# Tuning a minibinder against a DUF2383 protein

The target is a DUF2383 domain-containing protein from Gammaproteobacteria.

Target sequence: MSETACFLHDLIQISRDGTEFYEEAARTVSDKKLSRVFTDMAKAKTTLADNLLVELKPGTKPGAKSIDLVSDVVQTYAGIGRGFKAVNSAHITAMEQSETQIQGSLQKVVMDRDNSFVIRVLAKQYVHTAENLKAELRSRKRSLA

The binding site is mostly helical. Target Phe117, Val118, Val121 and Leu122 form a hydrophobic patch, accompanied by polar Asn51, Gln125 and His128 and charged Glu55, Arg113, Arg120 and Lys124.

Starting binder sequence: MSELFKKMLKIVKLVLLVILEGSAKASEEANKKAKELEKKLSDEEFDKMFDRVFPKVIKYLEEREKQ

Computed backbone of the complex, before any changes:
Amino acid sequence: MSETACFLHDLIQISRDGTEFYEEAARTVSDKKLSRVFTDMAKAKTTLADNLLVELKPGTKPGAKSIDLVSDVVQTYAGIGRGFKAVNSAHITAMEQSETQIQGSLQKVVMDRDNSFVIRVLAKQYVHTAENLKAELRSRKRSLA
Amino acid sequence: MSELFKKMLKIVKLVLLVILEGSAKASEEANKKAKELEKKLSDEEFDKMFDRVFPKVIKYLEEREKQ
Repeated sequence: MSETACFLHDLIQISRDGTEFYEEAARTVSDKKLSRVFTDMAKAKTTLADNLLVELKPGTKPGAKSIDLVSDVVQTYAGIGRGFKAVNSAHITAMEQSETQIQGSLQKVVMDRDNSFVIRVLAKQYVHTAENLKAELRSRKRSLA
Repeated sequence: MSELFKKMLKIVKLVLLVILEGSAKASEEANKKAKELEKKLSDEEFDKMFDRVFPKVIKYLEEREKQ
């Protein structure tokens, strides 16, 4: 089993956890612009997870190198919790930091030619979308101040 | 437009089907055609050709989401 296939399994799990997190955030937050950003986040993560699953063979197990990423992302989502009615600057900063970690991992996928062309394009497309959404989060964070 | 550039466009259209529809068949075909194209190009030539096409993919996806 290749190191890449194990890492992709972890990316799918992280993306699905993010989908659930941002869907709840979108339903709960009162700010309509922020709700839309959260909806778009969840949509991007759902797309990535579903598309990576098509590329992944059954029975792929998590890779040892990416366990820390999964744990860090899960802890970030748990730390923000259910404070979505009163989303503050610290919540947005934690979301941005989590996305930066995920983007760093996906950039490694894009740059690794051992990954299939489709996987590299899927990762590159997500990084582009996520960077735009992070900028929207940052803009909304400034509006809170 | 070169014949190789047209082949890259066809491959990218297949990847769009993967993104938009989750098509495993389109994924297999895109990977197969990309490997065939990689045999005809250096890594640098392949990446440059892809980089010319990738912004069009992004623009298409963004325009589709507005509709």

This minibinder has 67 residues and three helices. All structures and binding effects here are computational predictions, with no experimental measurements behind them. Each candidate adds mutations to the reference, meaning the best binder so far, and is compared with it.

## 1. Ile11Val/Asn31Ile

What is the expected affinity change for Ile11Val/Asn31Ile?

Prediction: A large decrease. In the reference, Ile11 rests against target Phe117, while Asn31 hydrogen-bonds to the backbone of target Phe117 and Val118. The candidate cannot be placed reliably. Valine is shorter, and isoleucine's side chain cannot hydrogen-bond, so either mutation could be responsible.

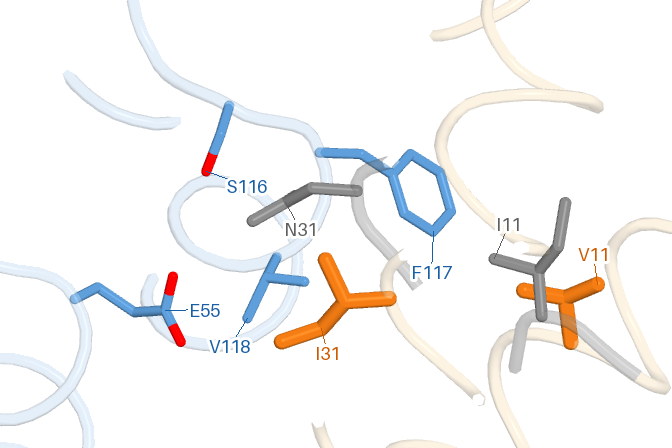
Ile11Val/Asn31Ile near target Phe117 and Val118, with old side chains gray, new ones orange and target residues blue. Dashes in these pictures mark polar contacts in a single prediction; the discussion ignores those that don't recur across predictions.

## 2. Asp43Glu/Met49Leu

Is Asp43Glu/Met49Leu a stronger binder than the reference?

Prediction: Yes, stronger. In helix 3, Glu43 keeps aspartate's salt bridge to target Arg113, while position 49 makes no lasting target contact before or after. Helix 1 also adjusts: Met8 meets target Phe117, and Leu16 meets target Val121 and Gln125, though some other packing disappears. Neither mutation can be credited alone. Both enter the reference.

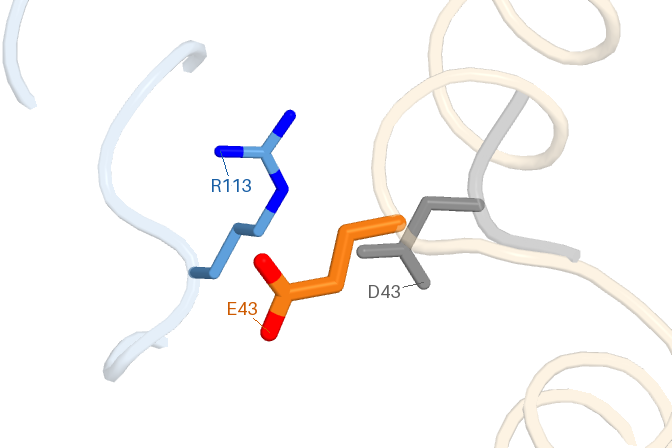
Asp43Glu beside target Arg113.

## 3. Phe54Gln

Does Phe54Gln do anything to binding at all?

Prediction: Yes, it weakens it greatly. Phe54, in helix 3, lies against target Lys124 and Gln125. With glutamine there, no dependable binding arrangement emerges. A flat ring probably supports those long target side chains better than a flexible amide does.

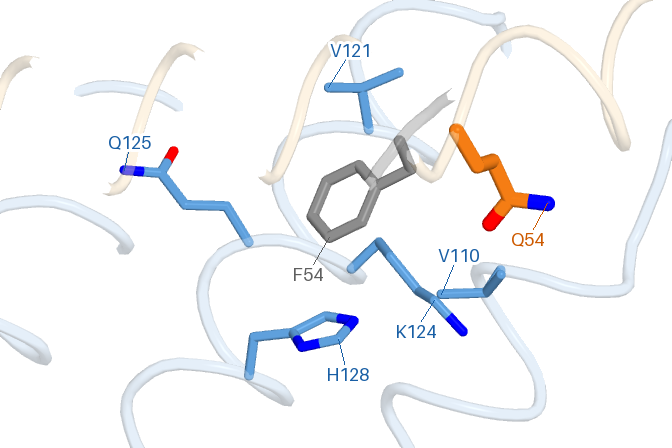
Phe54Gln near target Val121, Lys124, Gln125 and His128.

## 4. Asn31Asp/Glu43Leu

How would you summarise the binding consequence of Asn31Asp/Glu43Leu?

Prediction: Sharply reduced binding. Asp31, in helix 2, keeps the backbone hydrogen bond to target Phe117 but loses the one to Val118. Leu43 touches target Met111 and Arg113 but cannot form a salt bridge. The binder shifts, its Glu38 replaces Asp47 in pairing with target Arg113, and Ser27 loses its hydrogen bond to target Glu55. The disturbed polar network is a plausible cause, with either mutation contributing.

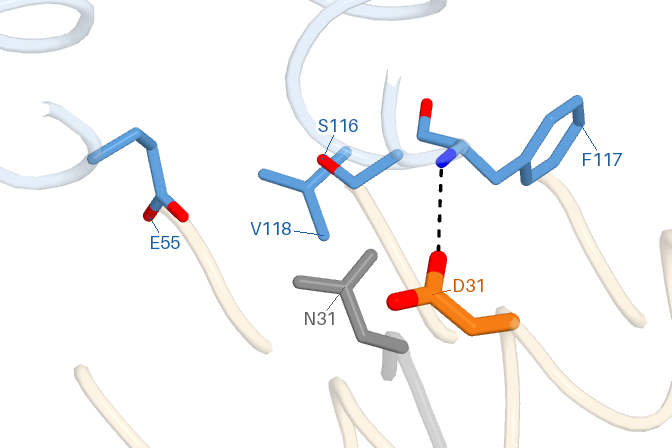
Asn31Asp near target Glu55, Phe117 and Val118.

## 5. Leu20Ile/Ala34Arg

Suppose Leu20Ile/Ala34Arg were present. Would this be a poorer binder?

Prediction: Yes, a poorer one. The binder's loop residue 20 loses contact with target Gln125, and helix 2 residue 34 loses target Phe117. The binder shifts, and its Met8, Ile11 and Val12 also leave that ring. Arginine may be too bulky for alanine's place, but its effect is not isolated.

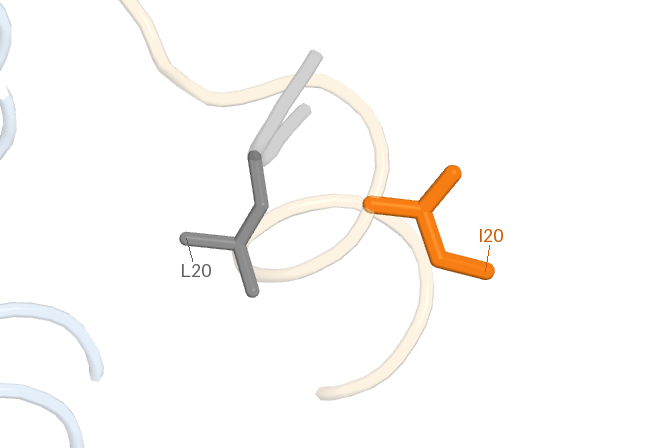
Leu20Ile, with the old binder laid onto the new pose and no target residue close enough to draw.

## 6. Leu20Asn/Gly22Ser

What is the expected affinity change for Leu20Asn/Gly22Ser?

Prediction: None to speak of. Asn20 gives up leucine's packing against target Gln125. In the same loop, Ser22 hydrogen-bonds to target Asn51, which glycine only grazed. The effects may cancel, or both may be small. The reference stays.

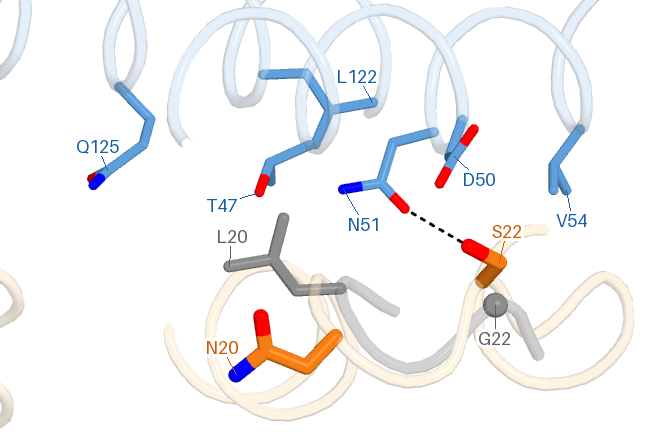
Leu20Asn/Gly22Ser near target Asn51, Val54 and Gln125.

## 7. Phe46Met

Is Phe46Met a stronger binder than the reference?

Prediction: No, weaker. Phe46, in helix 3, presses against target Phe117, whereas methionine finds no steady partner. Binder Leu16 also loses its packing. Hydrophobicity alone seems insufficient here; the ring's shape probably matters.

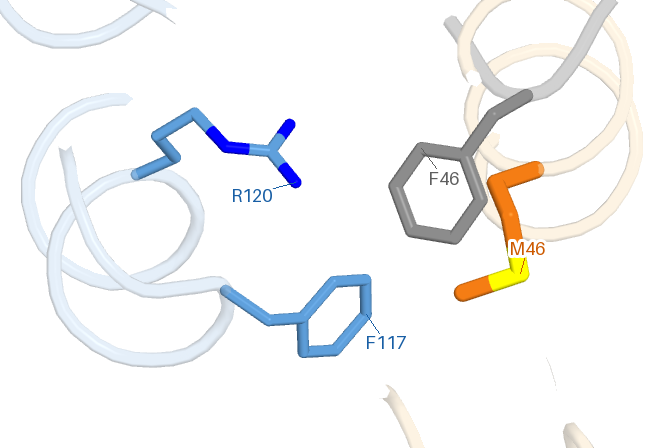
Phe46Met near target Phe117 and Arg120.

## 8. Leu20Gln/Phe50Leu

Does Leu20Gln/Phe50Leu do anything to binding at all?

Prediction: Not really, it's neutral. Gln20 only brushes target Asn51 and Gln125. In helix 3, Leu50 retains contact with target Val121 and Lys124 but loses Phe117, which binder Val15 now reaches. A smaller hydrophobic residue appears tolerable at position 50 in this pairing. Neither mutation is kept.

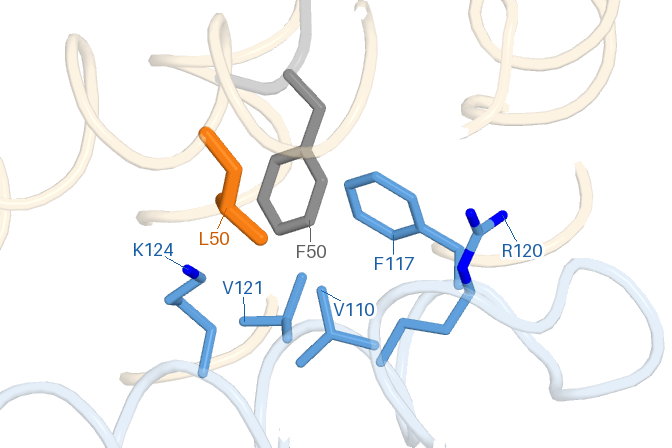
Phe50Leu near target Phe117, Val121 and Lys124.

## 9. Leu20His

How would you summarise the binding consequence of Leu20His?

Prediction: Enhanced binding. Histidine trades leucine's packing against target Gln125 for a glancing touch on target Asn51, so the contacts do not explain the gain. A more polar residue may suit this edge of the interface, although the asparagine and glutamine candidates, each with a second mutation, show no benefit. His20 joins the reference.

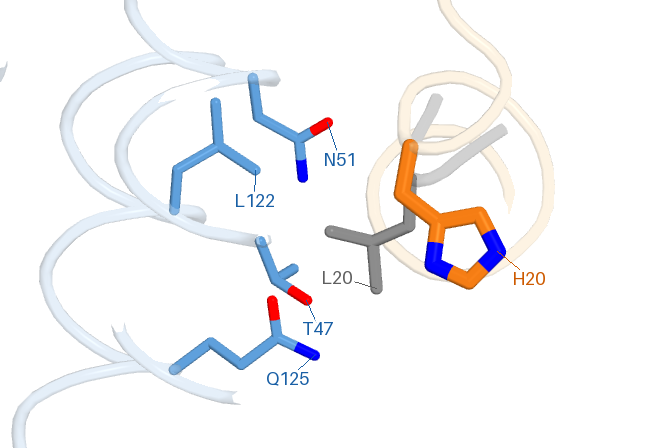
Leu20His near target Asn51 and Gln125.

## 10. Phe46Arg

Suppose Phe46Arg were present. Would this be a poorer binder?

Prediction: Yes, a far poorer one. The ring that meets target Phe117 is gone, and the candidate has no trustworthy placement. Arginine brings positive charge to a hydrophobic spot near target Arg113 and Arg120, which may explain why it fares worse than methionine.

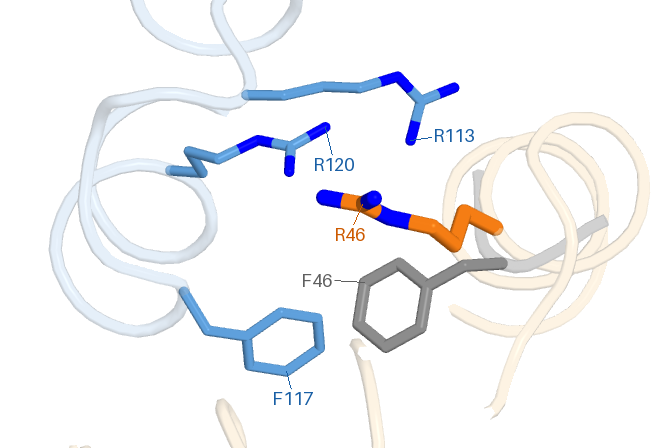
Phe46Arg near target Arg113, Phe117 and Arg120.

## 11. Leu16Ala

What is the expected affinity change for Leu16Ala?

Prediction: A large decrease. Leu16 reaches from helix 1 to target Val121 and Gln125, while alanine holds neither. Binder Glu62 also loses its hydrogen bond to target His128. Trimming leucine to a methyl group probably leaves a gap in the interface.

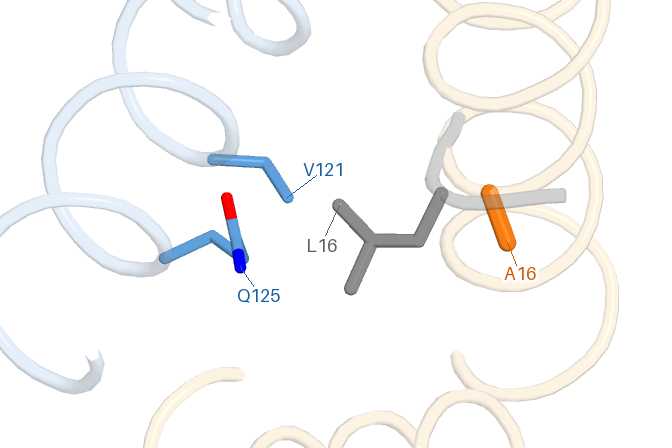
Leu16Ala near target Val121 and Gln125.

## 12. His20Ile

Is His20Ile a stronger binder than the reference?

Prediction: No, weaker. Isoleucine settles against target Thr47, whereas histidine only skims target Asn51. Added contact therefore need not help. Isoleucine branches close to the backbone and may fit this loop poorly, but the contacts leave the cause open.

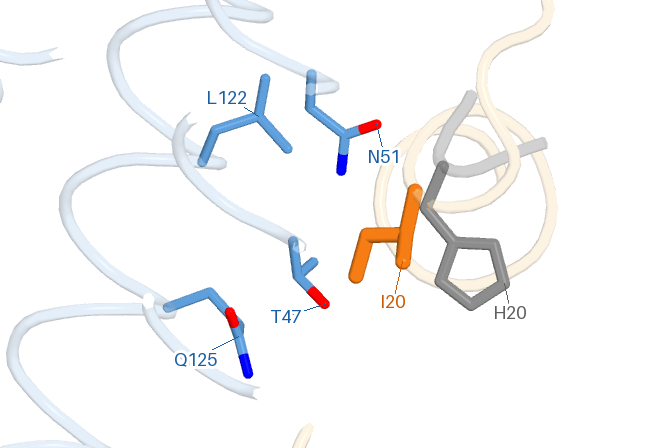
His20Ile near target Thr47 and Asn51.

## 13. Phe54His/Ile58Val

Does Phe54His/Ile58Val do anything to binding at all?

Prediction: Not really, it's neutral. His54 preserves packing against target Lys124 and Gln125 and adds hydrogen bonds to the backbone of target Val121 and Gln125. One helical turn along, Val58 keeps target His128 and gains Gln125. Histidine's flat ring may stand in for phenylalanine's. The reference is unchanged.

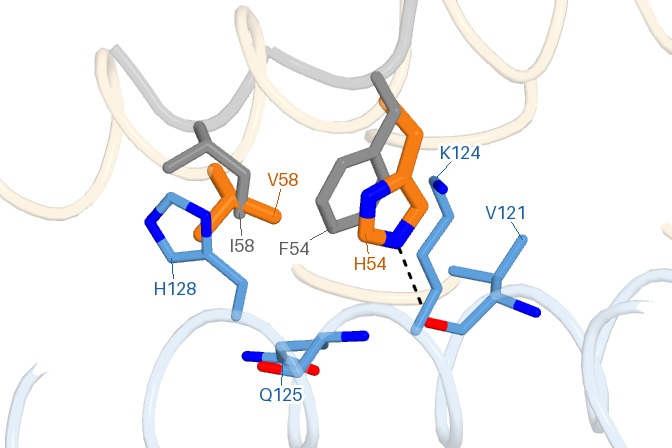
Phe54His/Ile58Val near target Val121, Lys124, Gln125 and His128.

## 14. Val15Ile

How would you summarise the binding consequence of Val15Ile?

Prediction: Essentially unaltered binding. This helix 1 position stays on target Val118 and Val121 while exchanging Leu122 for Phe117. The hydrophobic patch seems to accommodate the extra carbon without rewarding it, and Val15 remains.

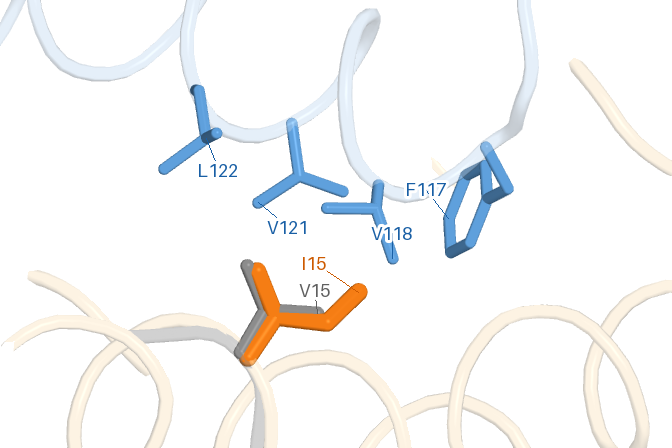
Val15Ile near target Phe117, Val118, Val121 and Leu122.

## 15. Val15Ile/Phe54His

Suppose Val15Ile/Phe54His were present. Would this be a poorer binder?

Prediction: No, about as good as before. Ile15 now contacts only target Val121. His54 again lies against target Lys124 and Gln125 and hydrogen-bonds to the backbone of target Val121. Since Val15Ile alone is neutral, histidine looks like an even exchange at position 54. Neither mutation is carried forward.

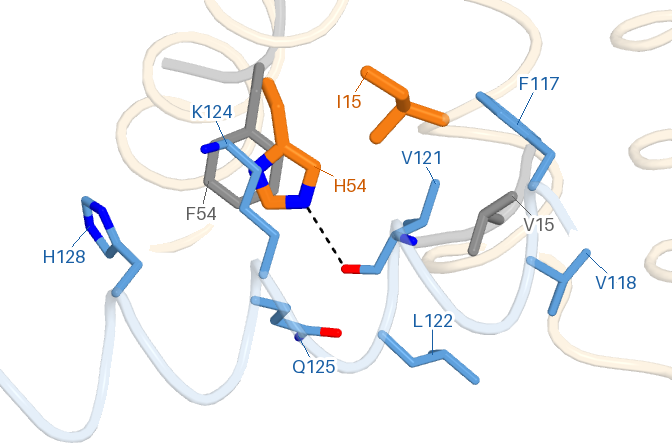
Val15Ile/Phe54His near target Val121, Lys124 and Gln125.

## 16. Phe54Leu

What is the expected affinity change for Phe54Leu?

Prediction: A large decrease. Leucine keeps target Lys124 but loses Gln125. Hydrophobic leucine and polar glutamine both fare badly here while histidine is tolerated, suggesting that a flat aromatic ring matters more than hydrophobicity.

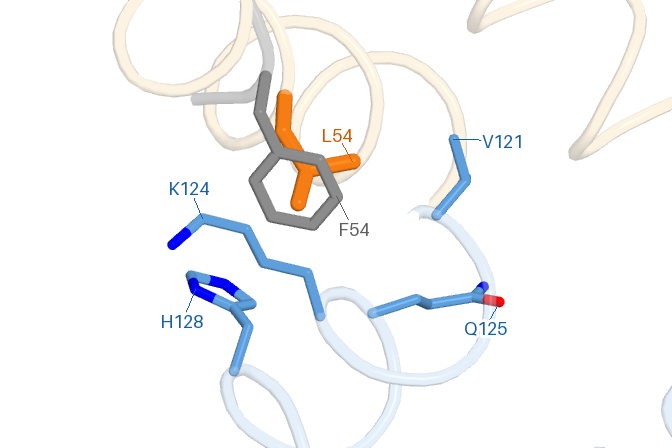
Phe54Leu near target Lys124 and Gln125.

## What this target wants

The best design overall is candidate 9, carrying Leu20His/Asp43Glu/Met49Leu. It has a confidently modelled interface and is predicted to bind better than the start.

Final binder sequence: MSELFKKMLKIVKLVLLVIHEGSAKASEEANKKAKELEKKLSEEEFDKLFDRVFPKVIKYLEEREKQ

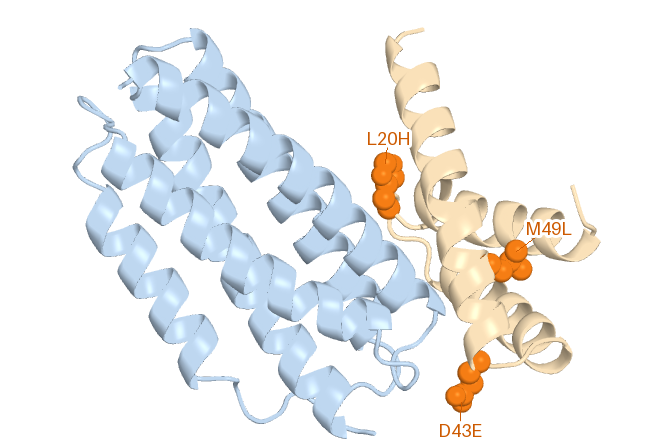
The final complex, with the target pale blue, the binder pale orange and side chains that differ from the start as orange spheres.

The predictions favor hydrophobic cover over target Phe117, Val118 and Val121, especially from binder Phe46 and Leu16, with some latitude at positions 15 and 50. They also favor an aromatic ring at binder position 54, against target Lys124 and Gln125, and histidine at loop position 20.

Paired mutations suggest, less firmly, keeping binder Asn31 for its hydrogen bonds to the target backbone, a small residue at 34, and an acidic residue at 43 facing target Arg113. In the binder, avoid removing the rings at 46 and 54, putting positive charge at 46, shrinking Leu16 to alanine, or placing isoleucine at 20.